User: What surface of the target does this binder cover? It is a 93-residue minibinder against a redoxin domain-containing protein from Roseibium sp.

Target: MTSLAPPTAQLTPLTVARAVPELSLVSMTPGYSTDILANSNGLLLHFWATWCPPCLRELPLLLAGCRAAGFSHAAVSLDKTSDVVERYIDGMGVPASNIFLQEGTLETDGLLMGGILPATLVVDRAGNVRARGIGEIEWRSLERWSLVAKWVR

Starting binder: RRRRRRRRRRRRALARARYFRRHVMYLQYLLRQLIKRMERLAEARRRGNPAEVEEYEEYVRILMNMIQSSIHHFMQMMAEEEAEERRARRRRQ

Here is the predicted structure of the unmutated complex.
Amino acid sequence: MTSLAPPTAQLTPLTVARAVPELSLVSMTPGYSTDILANSNGLLLHFWATWCPPCLRELPLLLAGCRAAGFSHAAVSLDKTSDVVERYIDGMGVPASNIFLQEGTLETDGLLMGGILPATLVVDRAGNVRARGIGEIEWRSLERWSLVAKWVR
Amino acid sequence: RRRRRRRRRRRRALARARYFRRHVMYLQYLLRQLIKRMERLAEARRRGNPAEVEEYEEYVRILMNMIQSSIHHFMQMMAEEEAEERRARRRRQ
Repeated sequence: MTSLAPPTAQLTPLTVARAVPELSLVSMTPGYSTDILANSNGLLLHFWATWCPPCLRELPLLLAGCRAAGFSHAAVSLDKTSDVVERYIDGMGVPASNIFLQEGTLETDGLLMGGILPATLVVDRAGNVRARGIGEIEWRSLERWSLVAKWVR
Repeated sequence: RRRRRRRRRRRRALARARYFRRHVMYLQYLLRQLIKRMERLAEARRRGNPAEVEEYEEYVRILMNMIQSSIHHFMQMMAEEEAEERRARRRRQ
């Protein structure tokens, strides 16, 4: 696979900062808070599903990159049930600490472009969305992480 | 043992089938989204709202690129599996 084109989606800055969409989260780690904005030094809010192959490719990279850069990460699944997400986590050995399920209907108009997956929101320290990406992004790129760092300040 | 080797082959086949099924499901999802956005684009054009037309044209463009990328990834994966099977067959002979 090393010779084929890399992921091509871009992180696009928003001209006007927007609020994080209202979410109804269930944590995949029992007892963990669902207040994803609390004590954030910058947050990558990632919308994914177990049936979305580019989402699955991005997930470990986002987890590792956020850990390395010191940003919060919340991976919000749009799967129908927590059982589906739990089976994926168990089967793939993916850490559950930053993984959530969106319970019920999510408003996707505008900011999330109608629910197209994968989607990533870059959220600054004040809780405002500063950039978004729709589609698979090359998270191994230092340029991408430099942009994220600029926006979350 | 023979049973252990047979169980390993079965697990690999099931994992491959799940992976391919995910790609089919995702492509179906993207196509449904594309059809929906094309319908909304047609409606926006009838209303004559330039901002809506531009918005839905962007959605359609993004979805078309994502569908193309998904197909290319699927084909790439199939080619790698065929190559691996050929190498495994040569080692047995």

Advisor: Its two helices lie mainly across the target's Trp51 to Pro54 stretch and its Met113 to Leu117 loop, which offer nonpolar side chains and exposed backbone. The second helix also reaches the target's N-terminus. All structures and binding effects here are computed, not measured.

User: Which binds more strongly, the starting sequence or a mutant with Arg22His, His73Asp and Gln76His?

Advisor: The mutant is predicted to bind more strongly and becomes the parent sequence. His22 keeps the hydrogen bond to the target's Thr50 backbone, trades Leu56 for Trp51 and Tyr88, and hydrogen bonds to that tyrosine. Asp73 forms a salt bridge with target Arg57, where histidine only packed, and His76 extends to target Thr2 and Ser3. Any of the three changes may contribute.

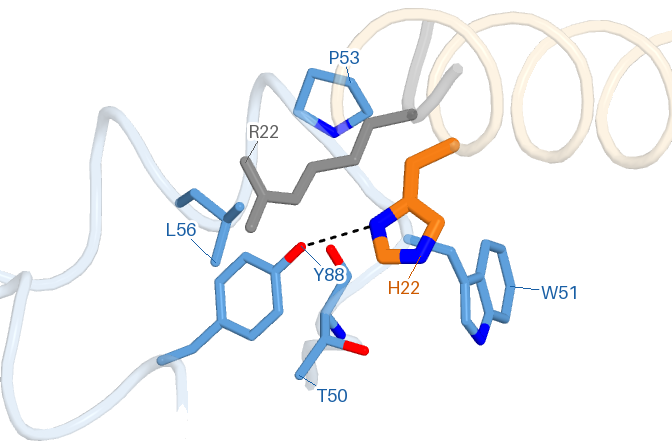
Arg22His near target Thr50, Trp51 and Tyr88, with the old side chain gray, the new one orange and target residues blue. Here and below, any dashes link polar atoms that lie close in one sampled model; only those that persist from model to model count as bonds in the text.

User: Is a mutant with Tyr19Lys, Tyr59Leu and Leu63Phe a stronger or weaker binder than the parent sequence?

Advisor: Neither; predicted binding is equivalent, so the parent sequence stays. Lys19 loses tyrosine's contact with target Pro53, Leu59 still meets target Met113, and Phe63 adds target Gly114. The binder also shifts, and gains may offset losses.

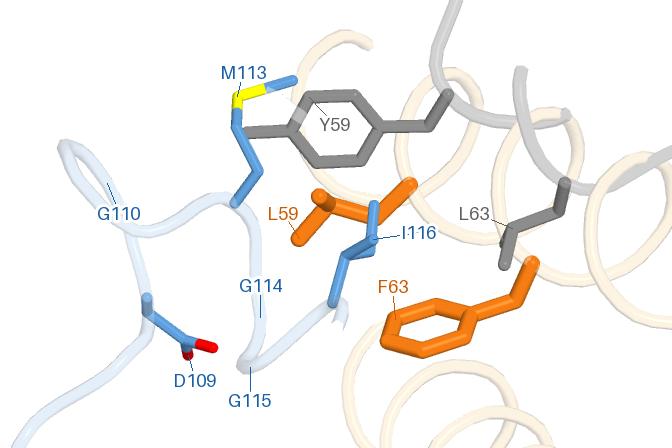
Tyr59Leu and Leu63Phe beside target Met113, Gly114 and Ile116.

User: Consider Arg18Leu, His22Phe and His72Pro. Do they raise, lower or preserve binding?

Advisor: They lower predicted binding and are dropped. Phe22 still rests against target Trp51, but its ring cannot make histidine's hydrogen bonds. Pro72 loses a bond to the target's Ser3 backbone and may strain its helix.

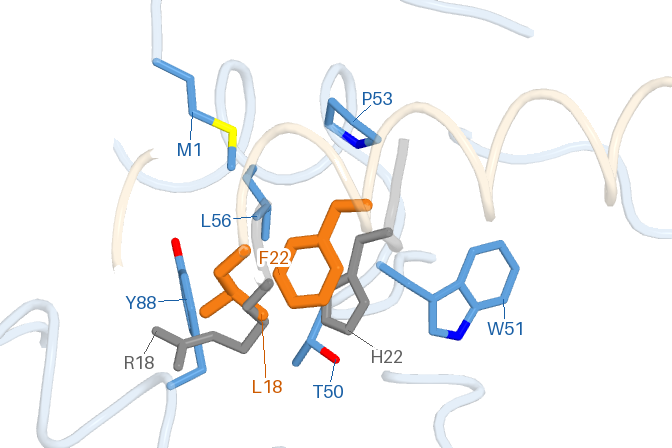
His22Phe and Arg18Leu near target Thr50, Trp51 and Tyr88.

User: Does a mutant with Arg18Asp, Arg37Met and Arg40Ile retain less affinity?

Advisor: No, its computed affinity is about the same, and the parent sequence stands. Met37 replaces hydrogen bonds to the target's loop backbone with packing, and Ile40 loses the salt bridge to target Asp109. A new bond from Asp18 to target Tyr88 may compensate.

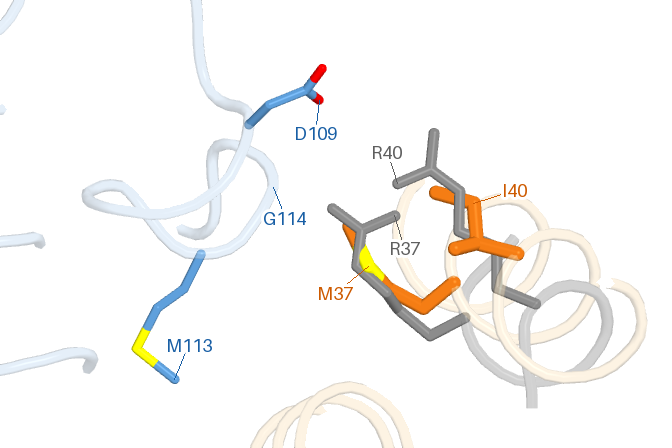
Arg37Met and Arg40Ile beside target Asp109, Met113 and Gly114.

User: Say the binder carries Arg18Lys, Asp73Ala and Glu80Arg. Gain, loss or no real change?

Advisor: A predicted loss, so none is kept. Ala73 gives up the salt bridge to target Arg57 and a hydrogen bond to the target's Ala5 backbone. That seems the likeliest cause, since Lys18 gains packing against target Tyr88 and position 80 has no lasting contact either way.

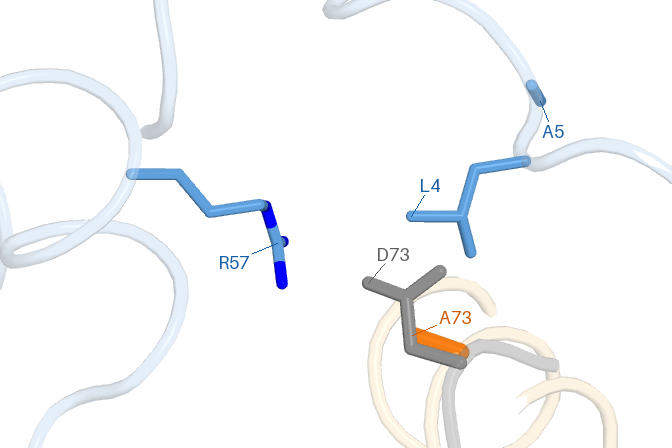
Asp73Ala near target Leu4, Ala5 and Arg57.

User: How do Met25Ile, Ser69Ala and Glu80His affect affinity?

Advisor: They have no discernible effect on modelled affinity and are set aside. Ile25 lies against target Trp51 as methionine does, suggesting that another sizeable hydrophobe can serve. Position 69 still only grazes target Ala5, and position 80 stays off the interface.

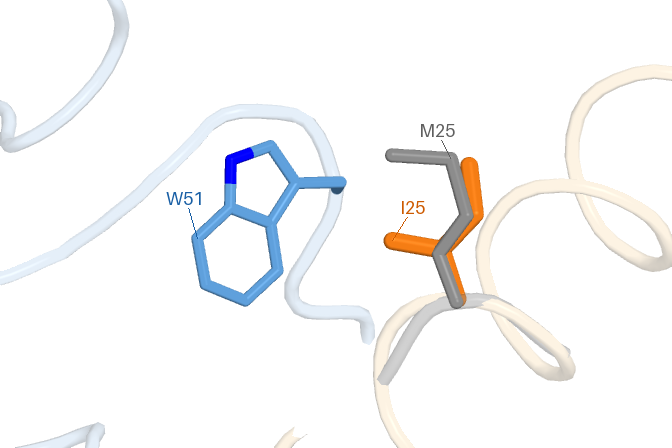
Met25Ile beside target Trp51.

User: Rank a mutant with Gln33Arg, Arg37Asn and Tyr59Phe against the parent sequence.

Advisor: The mutant is stronger in the predictions and becomes the new parent sequence. Where Gln33 only brushes the target, Arg33 hydrogen bonds to its Thr108 and Gly114 backbone. Asn37 keeps the bond to target Gly114 but not Met113. Phe59 spreads from target Met113 onto Gly114, Ile116, Arg132 and Ile134, and binder Glu55 gains a salt bridge to target Arg132. Fuller coverage around the loop plausibly helps, though no single change can be credited.

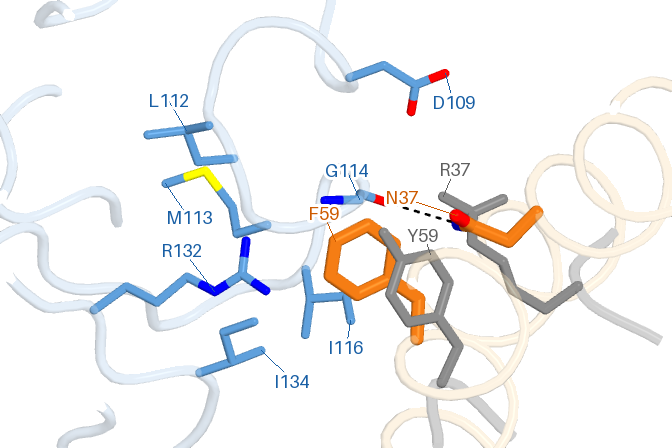
Tyr59Phe and Arg37Asn near target Met113, Gly114, Ile116, Arg132 and Ile134.

User: Which better describes a mutant with His22Val, His23Met and Asn37Ser, stronger or weaker?

Advisor: Weaker, by prediction, so it is discarded. Val22 cannot hydrogen bond to target Thr50 or Tyr88, Met23 loosens from target Pro53, and Ser37 appears too short to reach target Gly114.

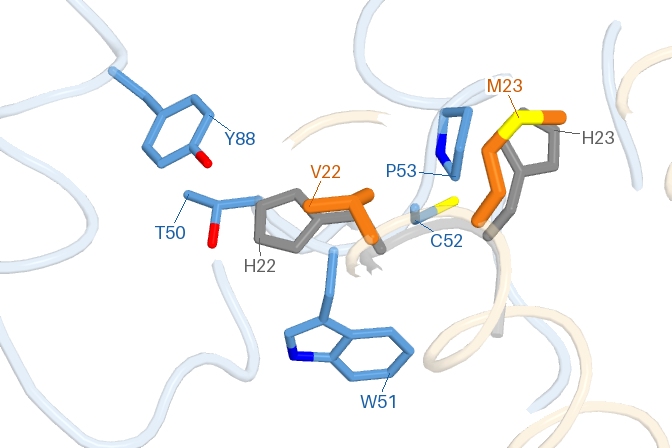
His22Val and His23Met near target Thr50, Trp51, Pro53 and Tyr88.

User: Do His23Tyr, Arg40Lys and Arg61Asn raise, lower or preserve binding?

Advisor: They preserve predicted binding, leaving the parent sequence in place. Tyr23 takes over histidine's packing against target Pro53, and Lys40 touches target Asp109 without the salt bridge. Position 61 remains out of contact. Binder His22 also loses its bond to target Tyr88, so that bond may be dispensable.

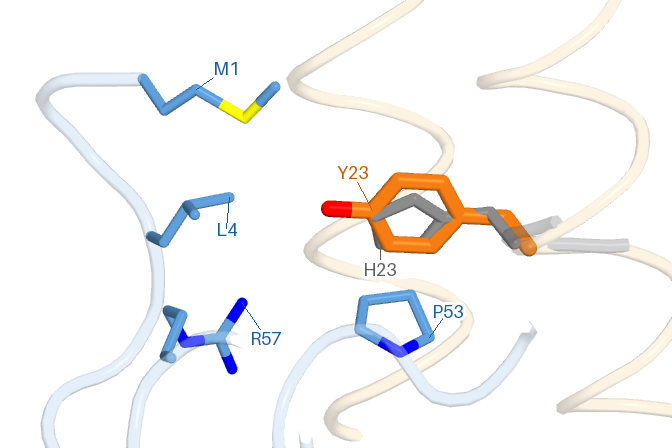
His23Tyr near target Pro53 and Arg57.

User: Is less affinity retained with His23Tyr, Arg40Lys and Arg47Glu?

Advisor: No, expected affinity is level, and nothing carries forward. Tyr23 again meets target Pro53, while Lys40 hardly reaches target Asp109. The charge reversal at binder position 47 falls outside the interface.

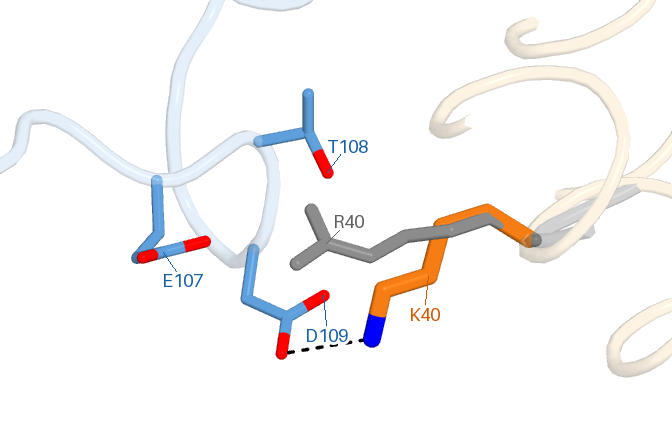
Arg40Lys near target Glu107, Thr108 and Asp109.

User: Suppose the changes are His23Phe, Phe59Tyr and Met77Ser. Gain, loss or neither?

Advisor: No real change is predicted, so the parent sequence holds. Phe23 leaves target Pro53, and position 77 has no stable contact before or after. Tyr59 loses target Ile116 but hydrogen bonds to target Arg132. This reversion cautions against crediting the earlier gain to Phe59 alone.

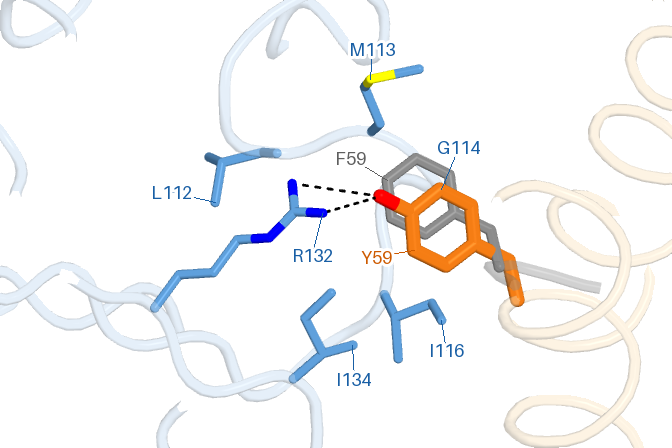
Phe59Tyr among target Met113, Ile116, Arg132 and Ile134.

User: Evaluate the effect of Tyr26Arg, Tyr56His and Met66Leu on affinity.

Advisor: Predicted affinity falls sharply, and the mutant is rejected. Tyr26 nestles among target Trp51, Cys52, Pro53, Pro54 and Leu117, bonding to the Leu117 backbone. Arg26 loses Pro53 and Leu117 and brings a charge into a largely nonpolar site, probably at a high cost. Leu66 may share the blame, as it loses target Gly135 and only skims Ile116.

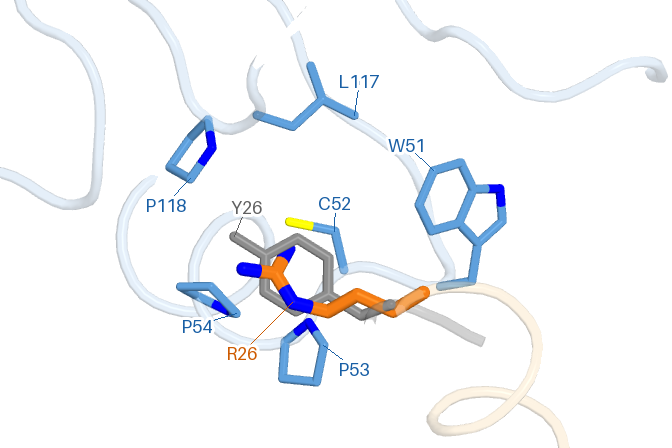
Tyr26Arg among target Trp51, Cys52, Pro53, Pro54 and Leu117.

User: Which binds more strongly, the parent sequence or a mutant with Arg18Gln, Met25Val and Leu63Phe?

Advisor: The parent sequence is predicted to be stronger and stays. Gln18 loses a hydrogen bond to target Tyr88, while Val25 still meets target Trp51. Phe63 adds target Gly114, but binder Phe59 loses target Ile116. The two rings may compete, which would fit Phe63 being tolerated earlier alongside Leu59.

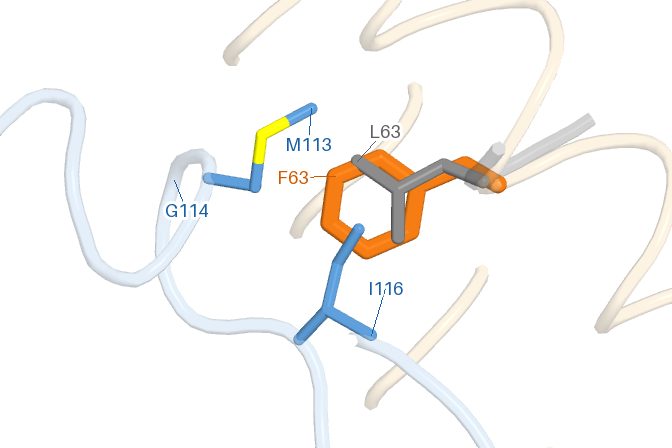
Leu63Phe beside target Met113, Gly114 and Ile116.

User: Do Tyr19Phe, Arg40Lys and Arg91Glu make a stronger binder or a weaker one?

Advisor: Neither; modelled binding is equivalent, and the changes are not adopted. Binder positions 19 and 91 have no persistent contact with either side chain. Lys40 lets go of target Asp109 at no apparent cost.

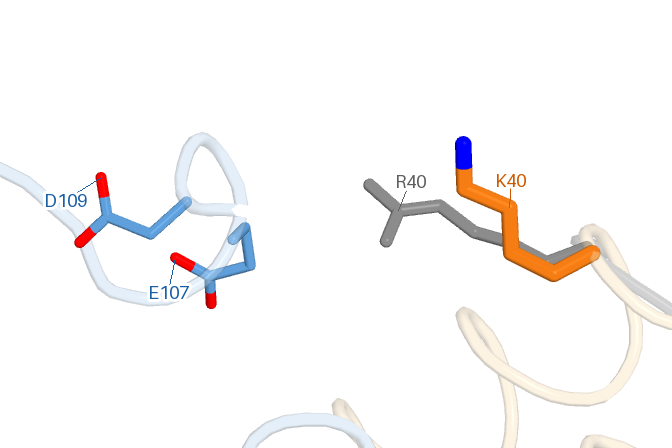
Arg40Lys near target Glu107 and Asp109.

User: Consider Arg18Lys, Glu55Arg and Tyr56Glu. Is binding raised, lowered or preserved?

Advisor: It is lowered in the predictions, so the parent sequence remains. Glu55 pairs with the target's Arg18 and Arg132, whereas Arg55 loses both and may be repelled. The binder's Lys18 also loses the hydrogen bond to target Tyr88, and Glu56 loses a faint contact with target Asp109, so the cause may be shared.

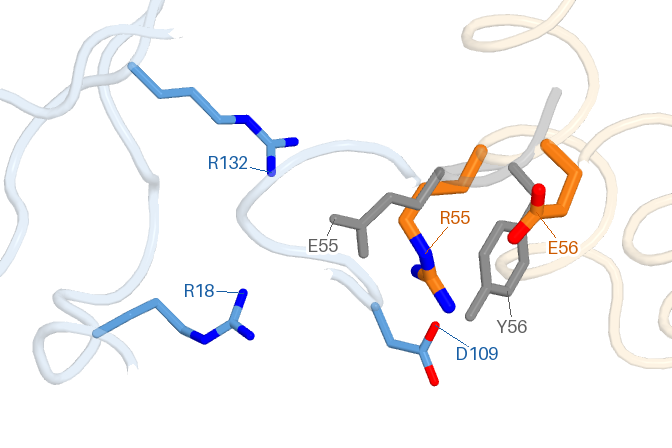
Glu55Arg and Tyr56Glu near target Arg18, Asp109 and Arg132.

User: Does a mutant with His22Gly, Leu31Phe and Phe59Glu retain less affinity?

Advisor: Yes, it is predicted to retain less and is dropped. Gly22 loses histidine's hydrogen bonds and most of its packing. Glu59 keeps only target Met113, and its charge probably suits that mostly hydrophobic patch poorly. Position 31 stays clear of the target.

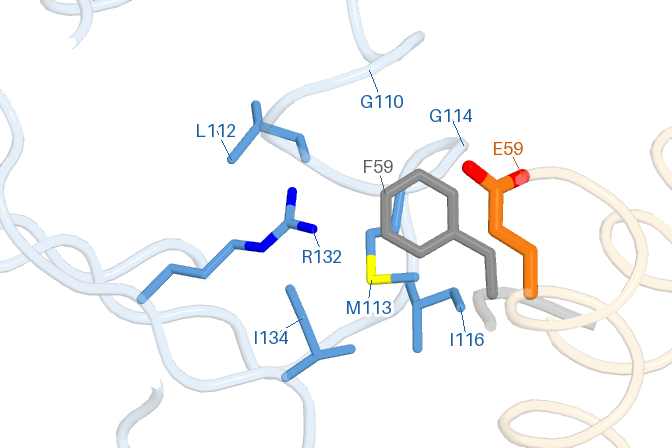
Phe59Glu among target Met113, Ile116, Arg132 and Ile134.

User: Say the binder has His23Tyr, Arg40Lys and His76Glu. Gain, loss or no real change?

Advisor: No real change in computed binding, so the parent sequence is kept. Tyr23 maintains contact with target Pro53, and here Lys40 retains the salt bridge to target Asp109. Glu76 loses most of histidine's packing against target Thr2 and Ser3, suggesting that it adds little.

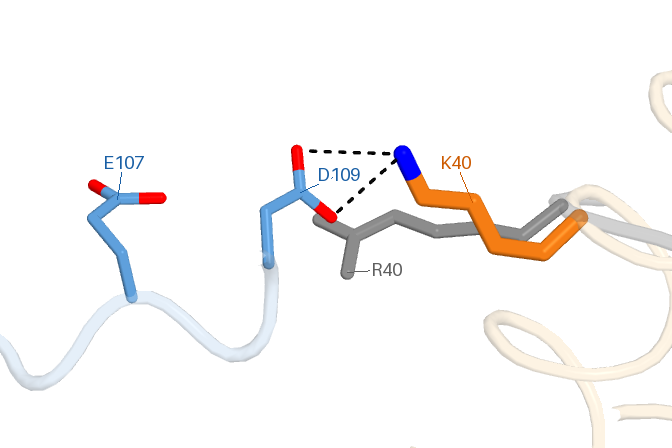
Arg40Lys beside target Glu107 and Asp109.

User: Which design is best overall?

Advisor: The one combining Arg22His, Gln33Arg, Arg37Asn, Tyr59Phe, His73Asp and Gln76His. It is predicted to bind better than the start, with a confidently modelled interface.

Final binder: RRRRRRRRRRRRALARARYFRHHVMYLQYLLRRLIKNMERLAEARRRGNPAEVEEYEEFVRILMNMIQSSIHDFMHMMAEEEAEERRARRRRQ

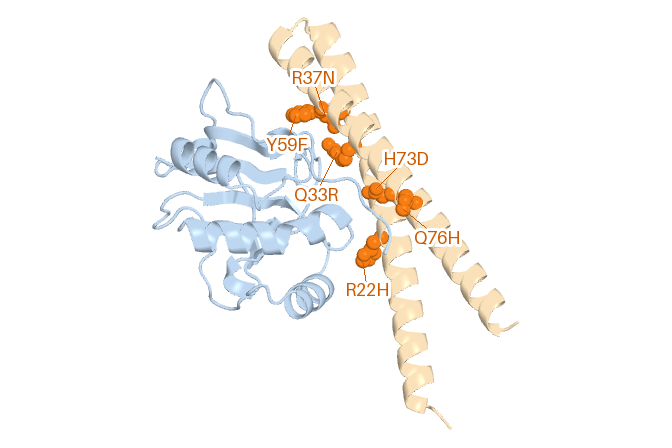
The final complex, with the target pale blue, the binder pale orange and side chains that differ from the start as orange spheres.

User: What does this target want from a binder?

Advisor: The changes come in groups, so individual roles are inferred. On the binder's first helix, the predictions favor Tyr26 between the target's Trp51 to Pro54 stretch and Leu117, with His22 supplying a ring that also hydrogen bonds. A hydrophobe at 25 and Tyr29 cover target Trp51, while polar Arg33 and Asn37 reach the target's Gly114 backbone.

On the second helix, they favor phenylalanine or tyrosine at 59, with nonpolar Ile62, Leu63 and Met66 over target Ile116. Acidic residues suit 55, facing the target's arginines, and probably 73, although the final model shows Asp73 only packing against target Leu4. Binder positions 23, 40 and 76 look more tolerant.

The predictions disfavor mutants with arginine at 26 or 55, glutamate at 59, no hydrogen-bonding side chain at 22, proline at 72, alanine at 73, or phenylalanine at both 59 and 63.